The target is a fungal N-terminal domain-containing protein from Leotiomycetes.

Target sequence: MAELGVAGSAVGIISLGIQACQGLMQYYGSWKDAPRDVAQMCKSVRNLEETLKVLKVTIKDKGVATQAETGVQNSIDACSVSIDELQGELIRVREVKGDSIWSKVHGQGRRLLYPFRESTLLKLKGIVAEIRENLSLAVDVLHL

Starting minibinder: QLKKAKKTLAKAFRKFRKKNKKILRQLKKALKGAGGDDDKRDRYFRKARKKLRKARREFLRVFRRYKRARRAAQ

Predicted structure:
Amino acid sequence: MAELGVAGSAVGIISLGIQACQGLMQYYGSWKDAPRDVAQMCKSVRNLEETLKVLKVTIKDKGVATQAETGVQNSIDACSVSIDELQGELIRVREVKGDSIWSKVHGQGRRLLYPFRESTLLKLKGIVAEIRENLSLAVDVLHL
Amino acid sequence: QLKKAKKTLAKAFRKFRKKNKKILRQLKKALKGAGGDDDKRDRYFRKARKKLRKARREFLRVFRRYKRARRAAQ
């Protein structure tokens, strides 16, 4: 269960984001015939993971020493909603298992399973973009 | 004056934190009411994200003004 507003250090929130990114890449990477737009979404997720890892290291080197309540922690706290949303989506996509990206037979023909729908992939890319905007703010605050 | 700009920035940080905490609290309550209804959950996250973007924009306006004041003082 995703915990909204997890009270914790900036490092803790970032670590949860890294875990969500890794889970998404692992889940989608387990499917042999995933469409090209899945690969594009996963590229965005990998880019976010890399950014989170760099920021985690940077905060450990600098951030705790400043200890301002208004600084980097506030920027990372703003990420926590979107990181929780990303975790929720990971849980939701993981419920779908099998060897085909298409639904089984139903009366209206085939539909893409939830994780492979364009709307789902756009949602994930939007969540990633929101996190990246808050991380950009955090980086700007660190360079004050 | 840079001293005034720093003071204004500090107030903006506190306001930003307060708004974020309120939005998180409201979202947590809404998600409890949604149960397992995925459509309601998606709507509540979208609403919270919109509010968080607004709060971020308000803060960024002050933050950018501070950066300009800092450059002018160098």
């Amino acid at each position: 269960m995703a915990e909204l507003g997890v009270a914790g250090s900036a490092v803790g929130i970032i670590s949860l984001g890294i875990q969500a990114c890794q889970g998404l890449m692992q889940y989608y990477g387990s499917w042999k015939d995933a469409p090209r737009d899945v690969a594009q979404m996963c590229k965005s997720v990998r880019n976010l993971e890399e950014t989170l890892k760099v920021l985690k290291v940077t905060i450990k080197d600098k951030g705790v020493a400043t200890q301002a309540e208004t600084g980097v922690q506030n920027s990372i706290d703003a990420c926590s909603v979107s990181i929780d949303e990303l975790q929720g989506e990971l849980i939701r996509v993981r419920e779908v298992k099998g060897d085909s990206i298409w639904s089984k037979v139903h009366g209206q023909g085939r539909r893409l399973l939830y994780p492979f729908r364009e709307s789902t992939l756009l949602k994930l890319k939007g969540i990633v973009a929101e996190i990246r905007e808050n991380l950009s703010l955090a980086v700007d605050v660190l360079h004050l | 004056q840079l001293k005034k700009a720093k003071k204004t920035l500090a107030k903006a940080f506190r306001k930003f934190r307060k708004k974020n905490k309120k939005i998180l609290r409201q979202l947590k309550k809404a998600l409890k009411g949604a149960g397992g209804d995925d459509d309601k959950r998606d709507r509540y996250f979208r609403k919270a994200r919109k509010k968080l973007r607004k709060a971020r924009r308000e803060f960024l306006r002050v933050f950018r003004r501070y950066k300009r004041a800092r450059r002018a003082a160098q």

All structures here are computer models, and the effects on binding are predicted from them, not measured.

## Mutant 1

Problem: The starting design is the first baseline. Its Phe45, in helix 2, rests against target Val81 and Glu85. What does Phe45Trp do?

Solution: By the model, the mutant is far less likely to bind, so the baseline stays. No reliable complex emerges; the larger ring may not fit here.

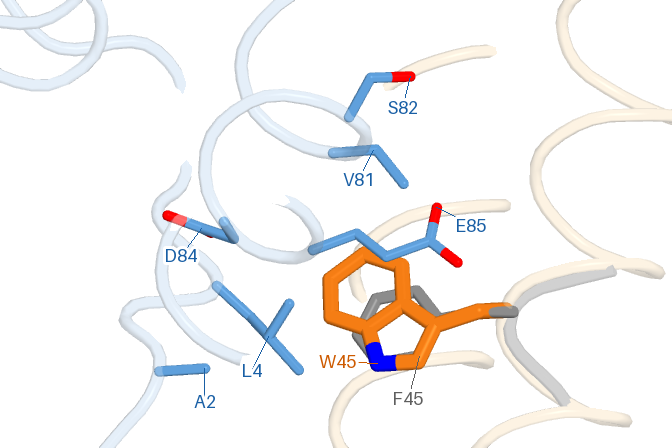
Phe45Trp, with the old side chain in gray, the new one in orange and target residues, including Val81, Ser82 and Glu85, in blue. Here and below, any dashes link polar atoms that lie close in one sampled model; only those that persist from model to model count as bonds in the text.

## Mutant 2

Problem: Binder Arg53, in helix 2, lies against target Glu130 and forms a salt bridge with it. How does Arg53Glu fare?

Solution: It is expected to reduce affinity sharply and is dropped. The binder's placement becomes uncertain, probably because an attractive pair turns into two repelling acids.

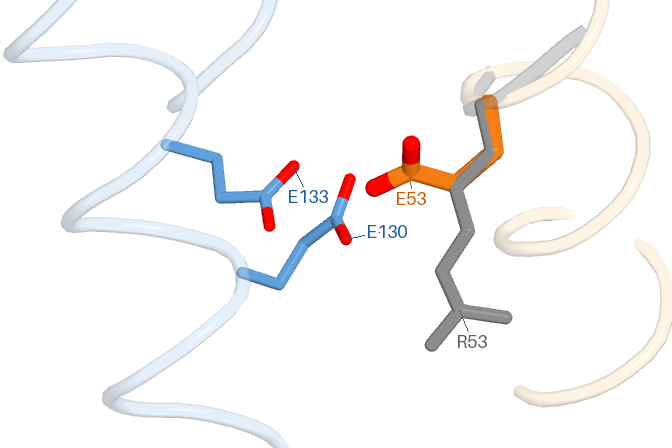
Arg53Glu on the baseline's pose, beside target Glu130 and Glu133.

## Mutant 3

Problem: Binder Ala10, in helix 1, has no consistent contact with the target. What follows from Ala10Ser?

Solution: The predicted effect is neutral, and alanine stays. The serine only grazes target Gln67, apparently too lightly to matter.

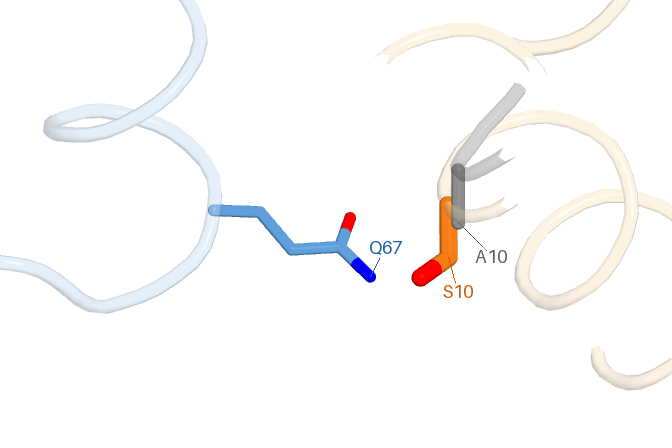
Ala10Ser near target Gln67.

## Mutant 4

Problem: From helix 2, binder Arg56 forms salt bridges with the target's Glu130 and Glu133, hydrogen bonds to its Asn134, and leans on its Asn134 and Leu137. What about Arg56Glu?

Solution: This replacement is expected to hurt badly and is rejected. The model finds no dependable binding arrangement. Losing arginine's polar contacts probably matters, and the acidic patch may also repel glutamate.

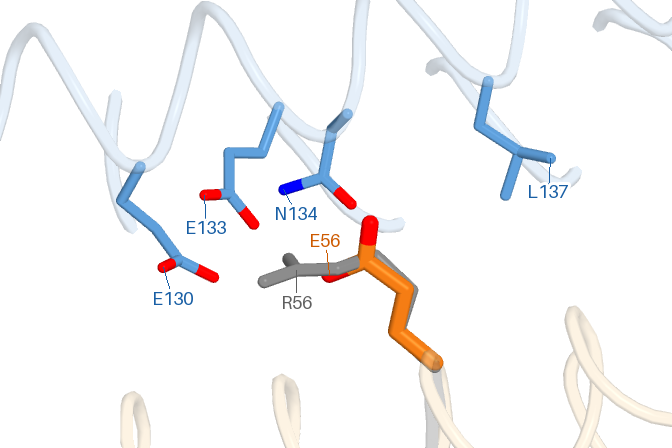
Arg56Glu on the baseline's pose, with target Glu130, Glu133, Asn134 and Leu137.

## Mutant 5

Problem: Binder Phe59, in helix 2, contacts target Leu137. What is the effect of Phe59Arg?

Solution: The predicted effect is strongly negative, so phenylalanine remains. No convincing complex forms. A charged group is probably a poor partner for the nonpolar leucine.

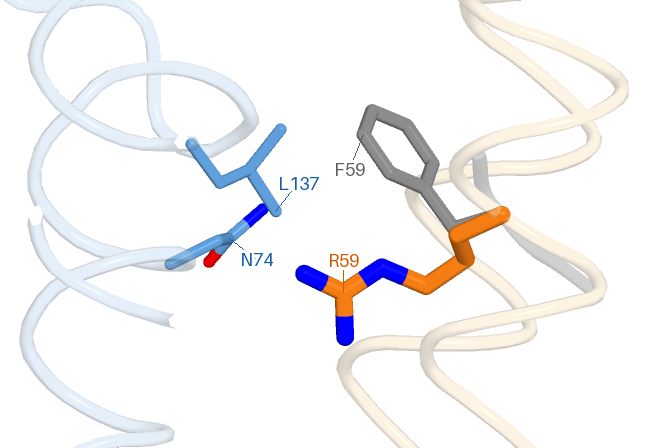
Phe59Arg on the baseline's pose, near target Asn74 and Leu137.

## Mutant 6

Problem: Binder Asn20, in helix 1, touches target Ala78. What happens when Asn20Gln lengthens it by one carbon?

Solution: Binding becomes much less likely, by the model, and asparagine is kept. The mutant has no trustworthy docked position. Space may be tight, but the contacts do not explain so large a loss.

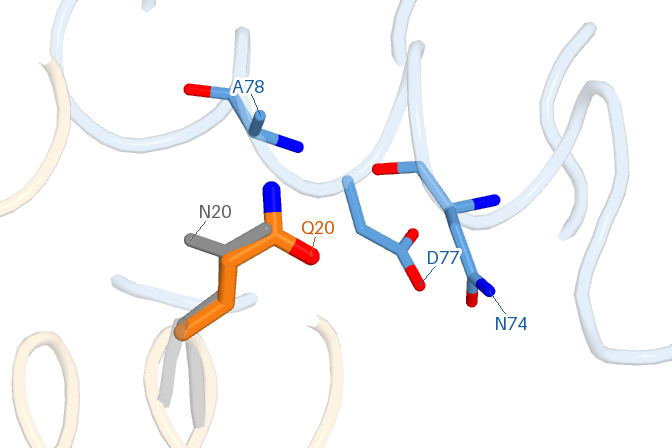
Asn20Gln on the baseline's pose, with target Asn74, Asp77 and Ala78.

## Mutant 7

Problem: Binder Phe63, in helix 2, nestles among target Leu137, Asp140, Val141 and Leu144. How does Phe63Arg compare?

Solution: It is expected to reduce affinity greatly, leaving the baseline unchanged. The model cannot settle on a complex. Any attraction to target Asp140 seems unable to repay the loss of an aromatic ring on this mostly hydrophobic patch.

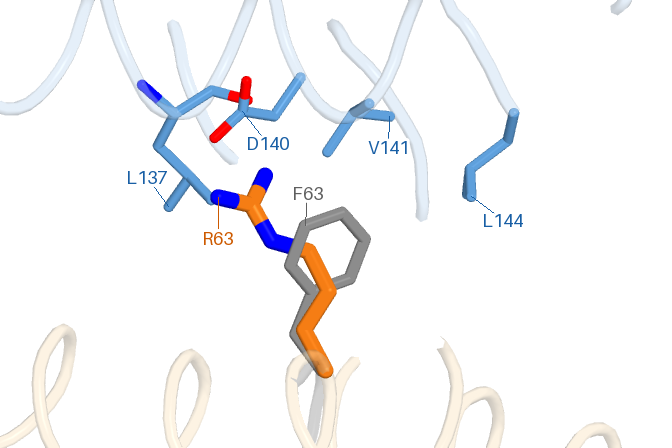
Phe63Arg on the baseline's pose, among target Leu137, Asp140, Val141 and Leu144.

## Mutant 8

Problem: Binder Leu27, in helix 1, meets target Leu4 and Val81. What does Leu27Trp do?

Solution: It is expected to enhance affinity greatly, and this mutant becomes the baseline. Trp27 covers target Val81 and Asp84. Binder Asn20 now touches and hydrogen bonds to target Asn74, while binder Leu24 shifts from target Val81 to Asp77. Binder Asp42 loses both a like-charge encounter with target Glu89 and a salt bridge to target Arg92. The broad ring may seat the binder better, with these shifts contributing.

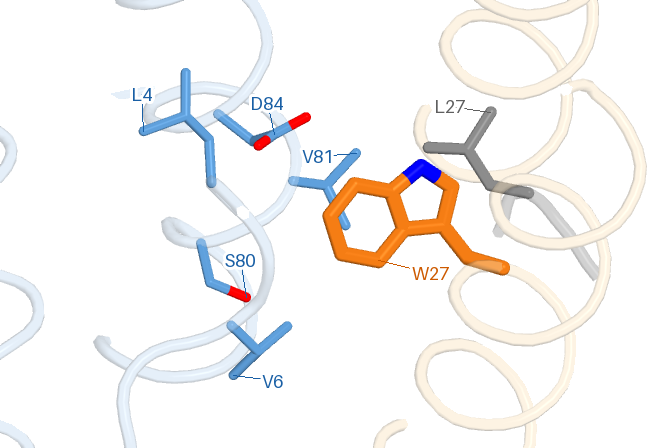
Leu27Trp with target Leu4, Ser80, Val81 and Asp84.

## Mutant 9

Problem: Binder Asp38, in helix 2, makes a salt bridge with target Arg92. What comes of Asp38Ile?

Solution: By the model, binding is about as likely as before, so aspartate stays. Isoleucine lies against target Arg92, and the salt bridge appears dispensable.

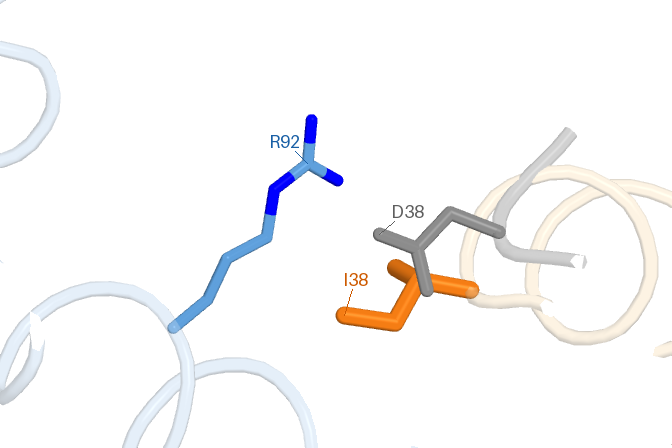
Asp38Ile beside target Arg92.

## Mutant 10

Problem: Binder Gly33, in helix 1, makes no lasting target contact. How does Gly33Lys fare?

Solution: It is expected neither to help nor to hurt, and is not adopted. Lysine finds no regular partner either, presumably because this position lies outside the interface.

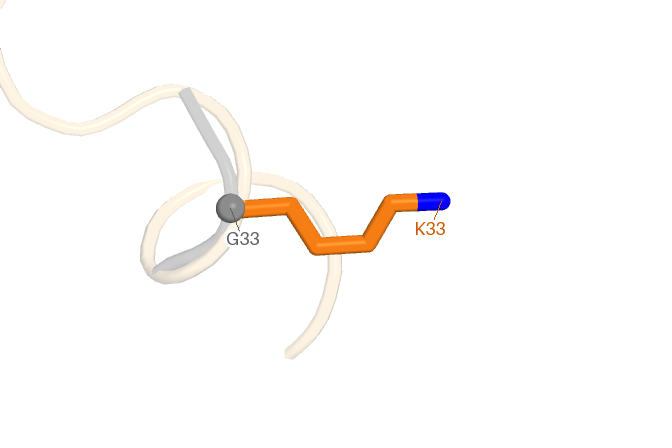
Gly33Lys, with no target residue close enough to draw.

## Mutant 11

Problem: Binder Arg56 still pairs with the target's Glu130 and Glu133, hydrogen bonds to its Asn134 and touches its Leu137. What does the uncharged replacement Arg56Gln do?

Solution: The predicted effect is heavily negative, and arginine is retained. No credible complex results. Since a neutral residue also fares poorly, repulsion alone is unlikely to explain Arg56Glu; arginine's own charge and reach seem important.

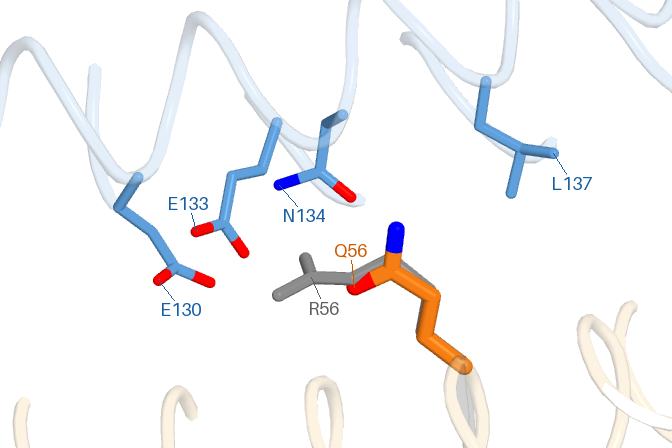
Arg56Gln on the baseline's pose, facing target Glu130, Glu133, Asn134 and Leu137.

## Mutant 12

Problem: Binder Lys28, in helix 1, lacks a stable target contact. What follows from Lys28Arg?

Solution: Expected affinity is about the same, so lysine stays. Arginine reaches target Gly5 and hydrogen bonds to its backbone. A bond to this possibly mobile loop may be worth little.

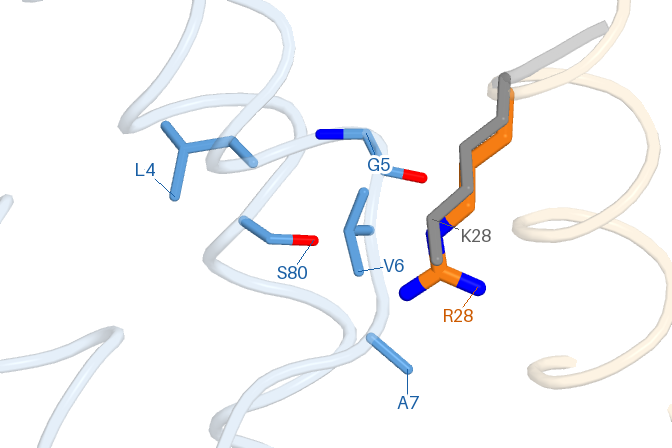
Lys28Arg near target Leu4, Gly5 and Val6.

## Mutant 13

Problem: Binder Arg70, late in helix 2, just brushes target Leu144. What about Arg70Gln?

Solution: The predicted effect is negligible, and the baseline stands. Glutamine holds no persistent contact, but there was probably little to lose.

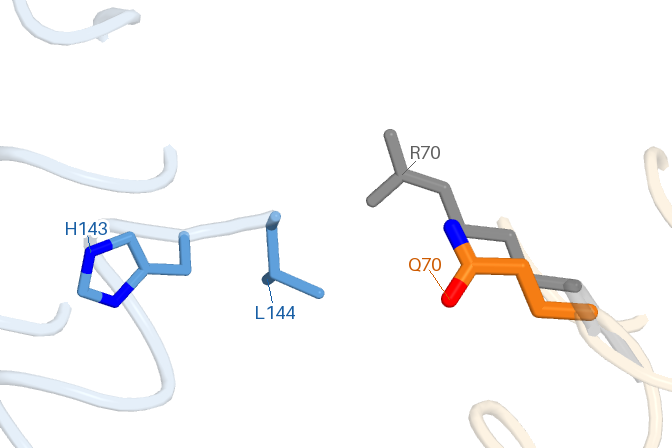
Arg70Gln near target His143 and Leu144.

## Mutant 14

Problem: Binder Phe16, in helix 1, sits against target Leu137. How does Phe16Gln compare?

Solution: The replacement is expected to help, and it joins Trp27 in the baseline. Gln16 contacts and hydrogen bonds to target Asn74. Binder Phe13 gains a backbone hydrogen bond with that asparagine, binder Asn20 trades its earlier contacts there for a bond to the asparagine's backbone, and binder Arg17 stops touching it. Binder Leu9 also picks up target Leu144. A better polar network around target Asn74 plausibly explains the gain.

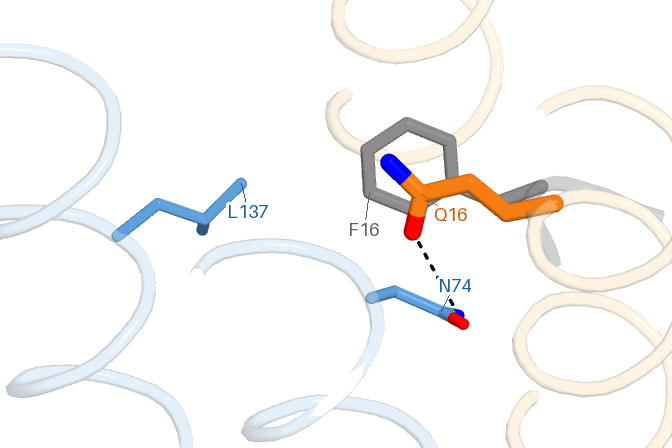
Phe16Gln with target Asn74 and Leu137.

## Mutant 15

Problem: Binder Asp38 retains its salt bridge to target Arg92. What happens when Asp38Gly removes the side chain?

Solution: The model finds binding about equally likely, and the replacement is set aside. Glycine has no steady partner. Together with Asp38Ile, this suggests the bridge adds little.

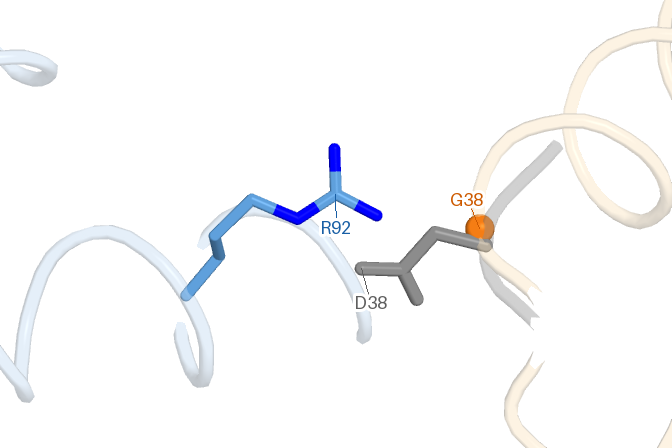
Asp38Gly near target Arg92.

## Mutant 16

Problem: Binder Leu24, in helix 1, rests on target Asp77. What does Leu24Ile do?

Solution: It is expected to leave affinity much as it was, so leucine remains. Isoleucine keeps the same partner, although binder Ala48 loses touch with target Val81. The two isomers seem to fill this space similarly.

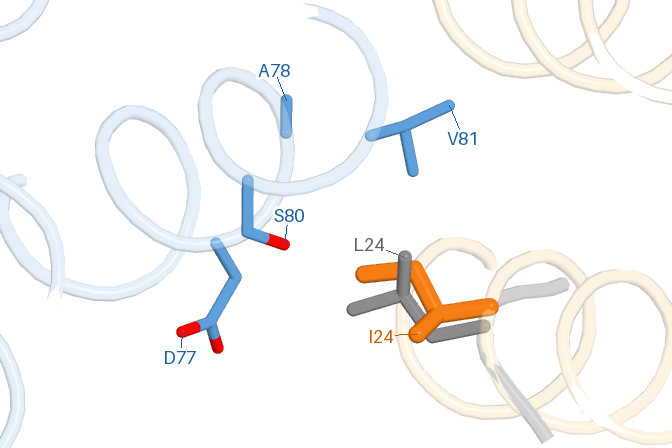
Leu24Ile with target Asp77, Ala78, Ser80 and Val81.

## Mutant 17

Problem: Binder Ala48, in helix 2, touches target Val81. What is the effect of Ala48Phe?

Solution: No clear effect is predicted, and alanine is kept. The ring also contacts target Val81, and binder Trp27 now reaches target Ser80. Extra bulk may add little where neighbors already cover the valine.

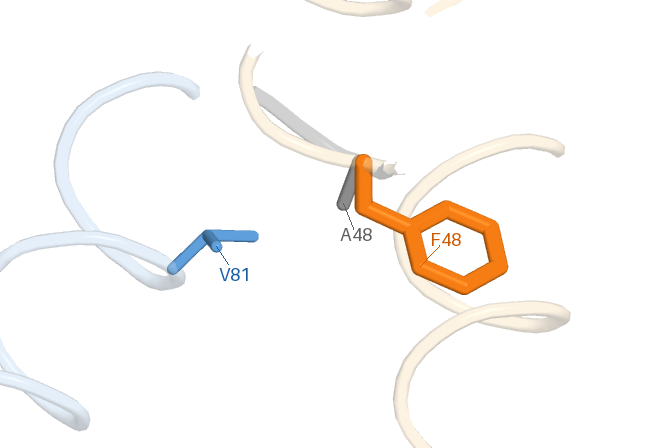
Ala48Phe beside target Val81.

## Mutant 18

Problem: Binder Arg56 bridges the target's Glu130 and Glu133, hydrogen bonds to its Asn134 and contacts its Leu137. How does Arg56Tyr fare?

Solution: It is expected to hurt severely, so arginine stays. Tyrosine keeps only the contact with target Leu137. Binder Leu9, Leu60 and Phe63 also lose target Leu144, Leu137 and Val141, respectively. As with glutamate and glutamine, the likely cause is the loss of arginine's salt bridges and hydrogen bond.

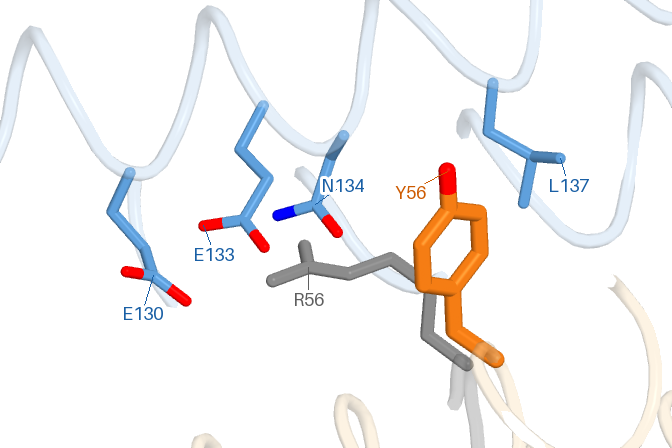
Arg56Tyr with target Glu130, Glu133, Asn134 and Leu137.

## What the target wants

The best design overall carries Phe16Gln/Leu27Trp. By the model, it is far more likely to bind than the starting design, and its interface is predicted with confidence.

Final sequence: QLKKAKKTLAKAFRKQRKKNKKILRQWKKALKGAGGDDDKRDRYFRKARKKLRKARREFLRVFRRYKRARRAAQ

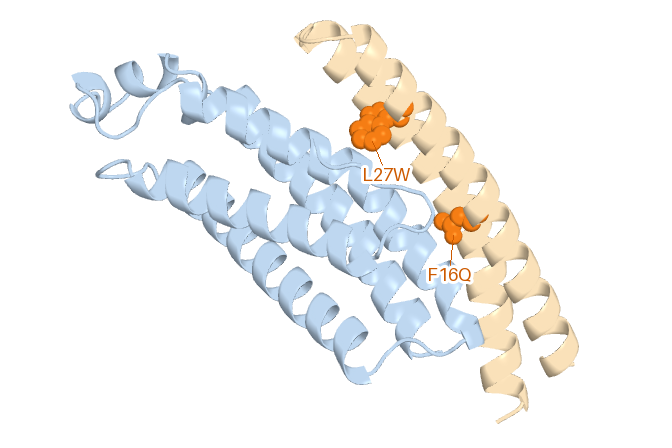
The final complex, with the target in pale blue, the binder in pale orange and the Phe16Gln/Leu27Trp side chains as orange spheres.

The predictions favor arginines at binder positions 53 and 56, facing the target's acidic Glu130 and Glu133 patch. They also favor phenylalanines at binder positions 59 and 63, over the hydrophobic surface of target Leu137, Val141 and Leu144. Around target Val81, the preferred binder residues are Trp27 and Phe45. Near target Asn74, they are the hydrogen-bonding amides Gln16 and Asn20.

Within the binder, the predictions argue against reversing the charge at 53, giving up Arg56, putting arginine at 59 or 63, and enlarging Phe45 or Asn20. The replacements tried at 10, 24, 28, 33, 38, 48 and 70 make little predicted difference, even when they add a hydrogen bond or remove a salt bridge.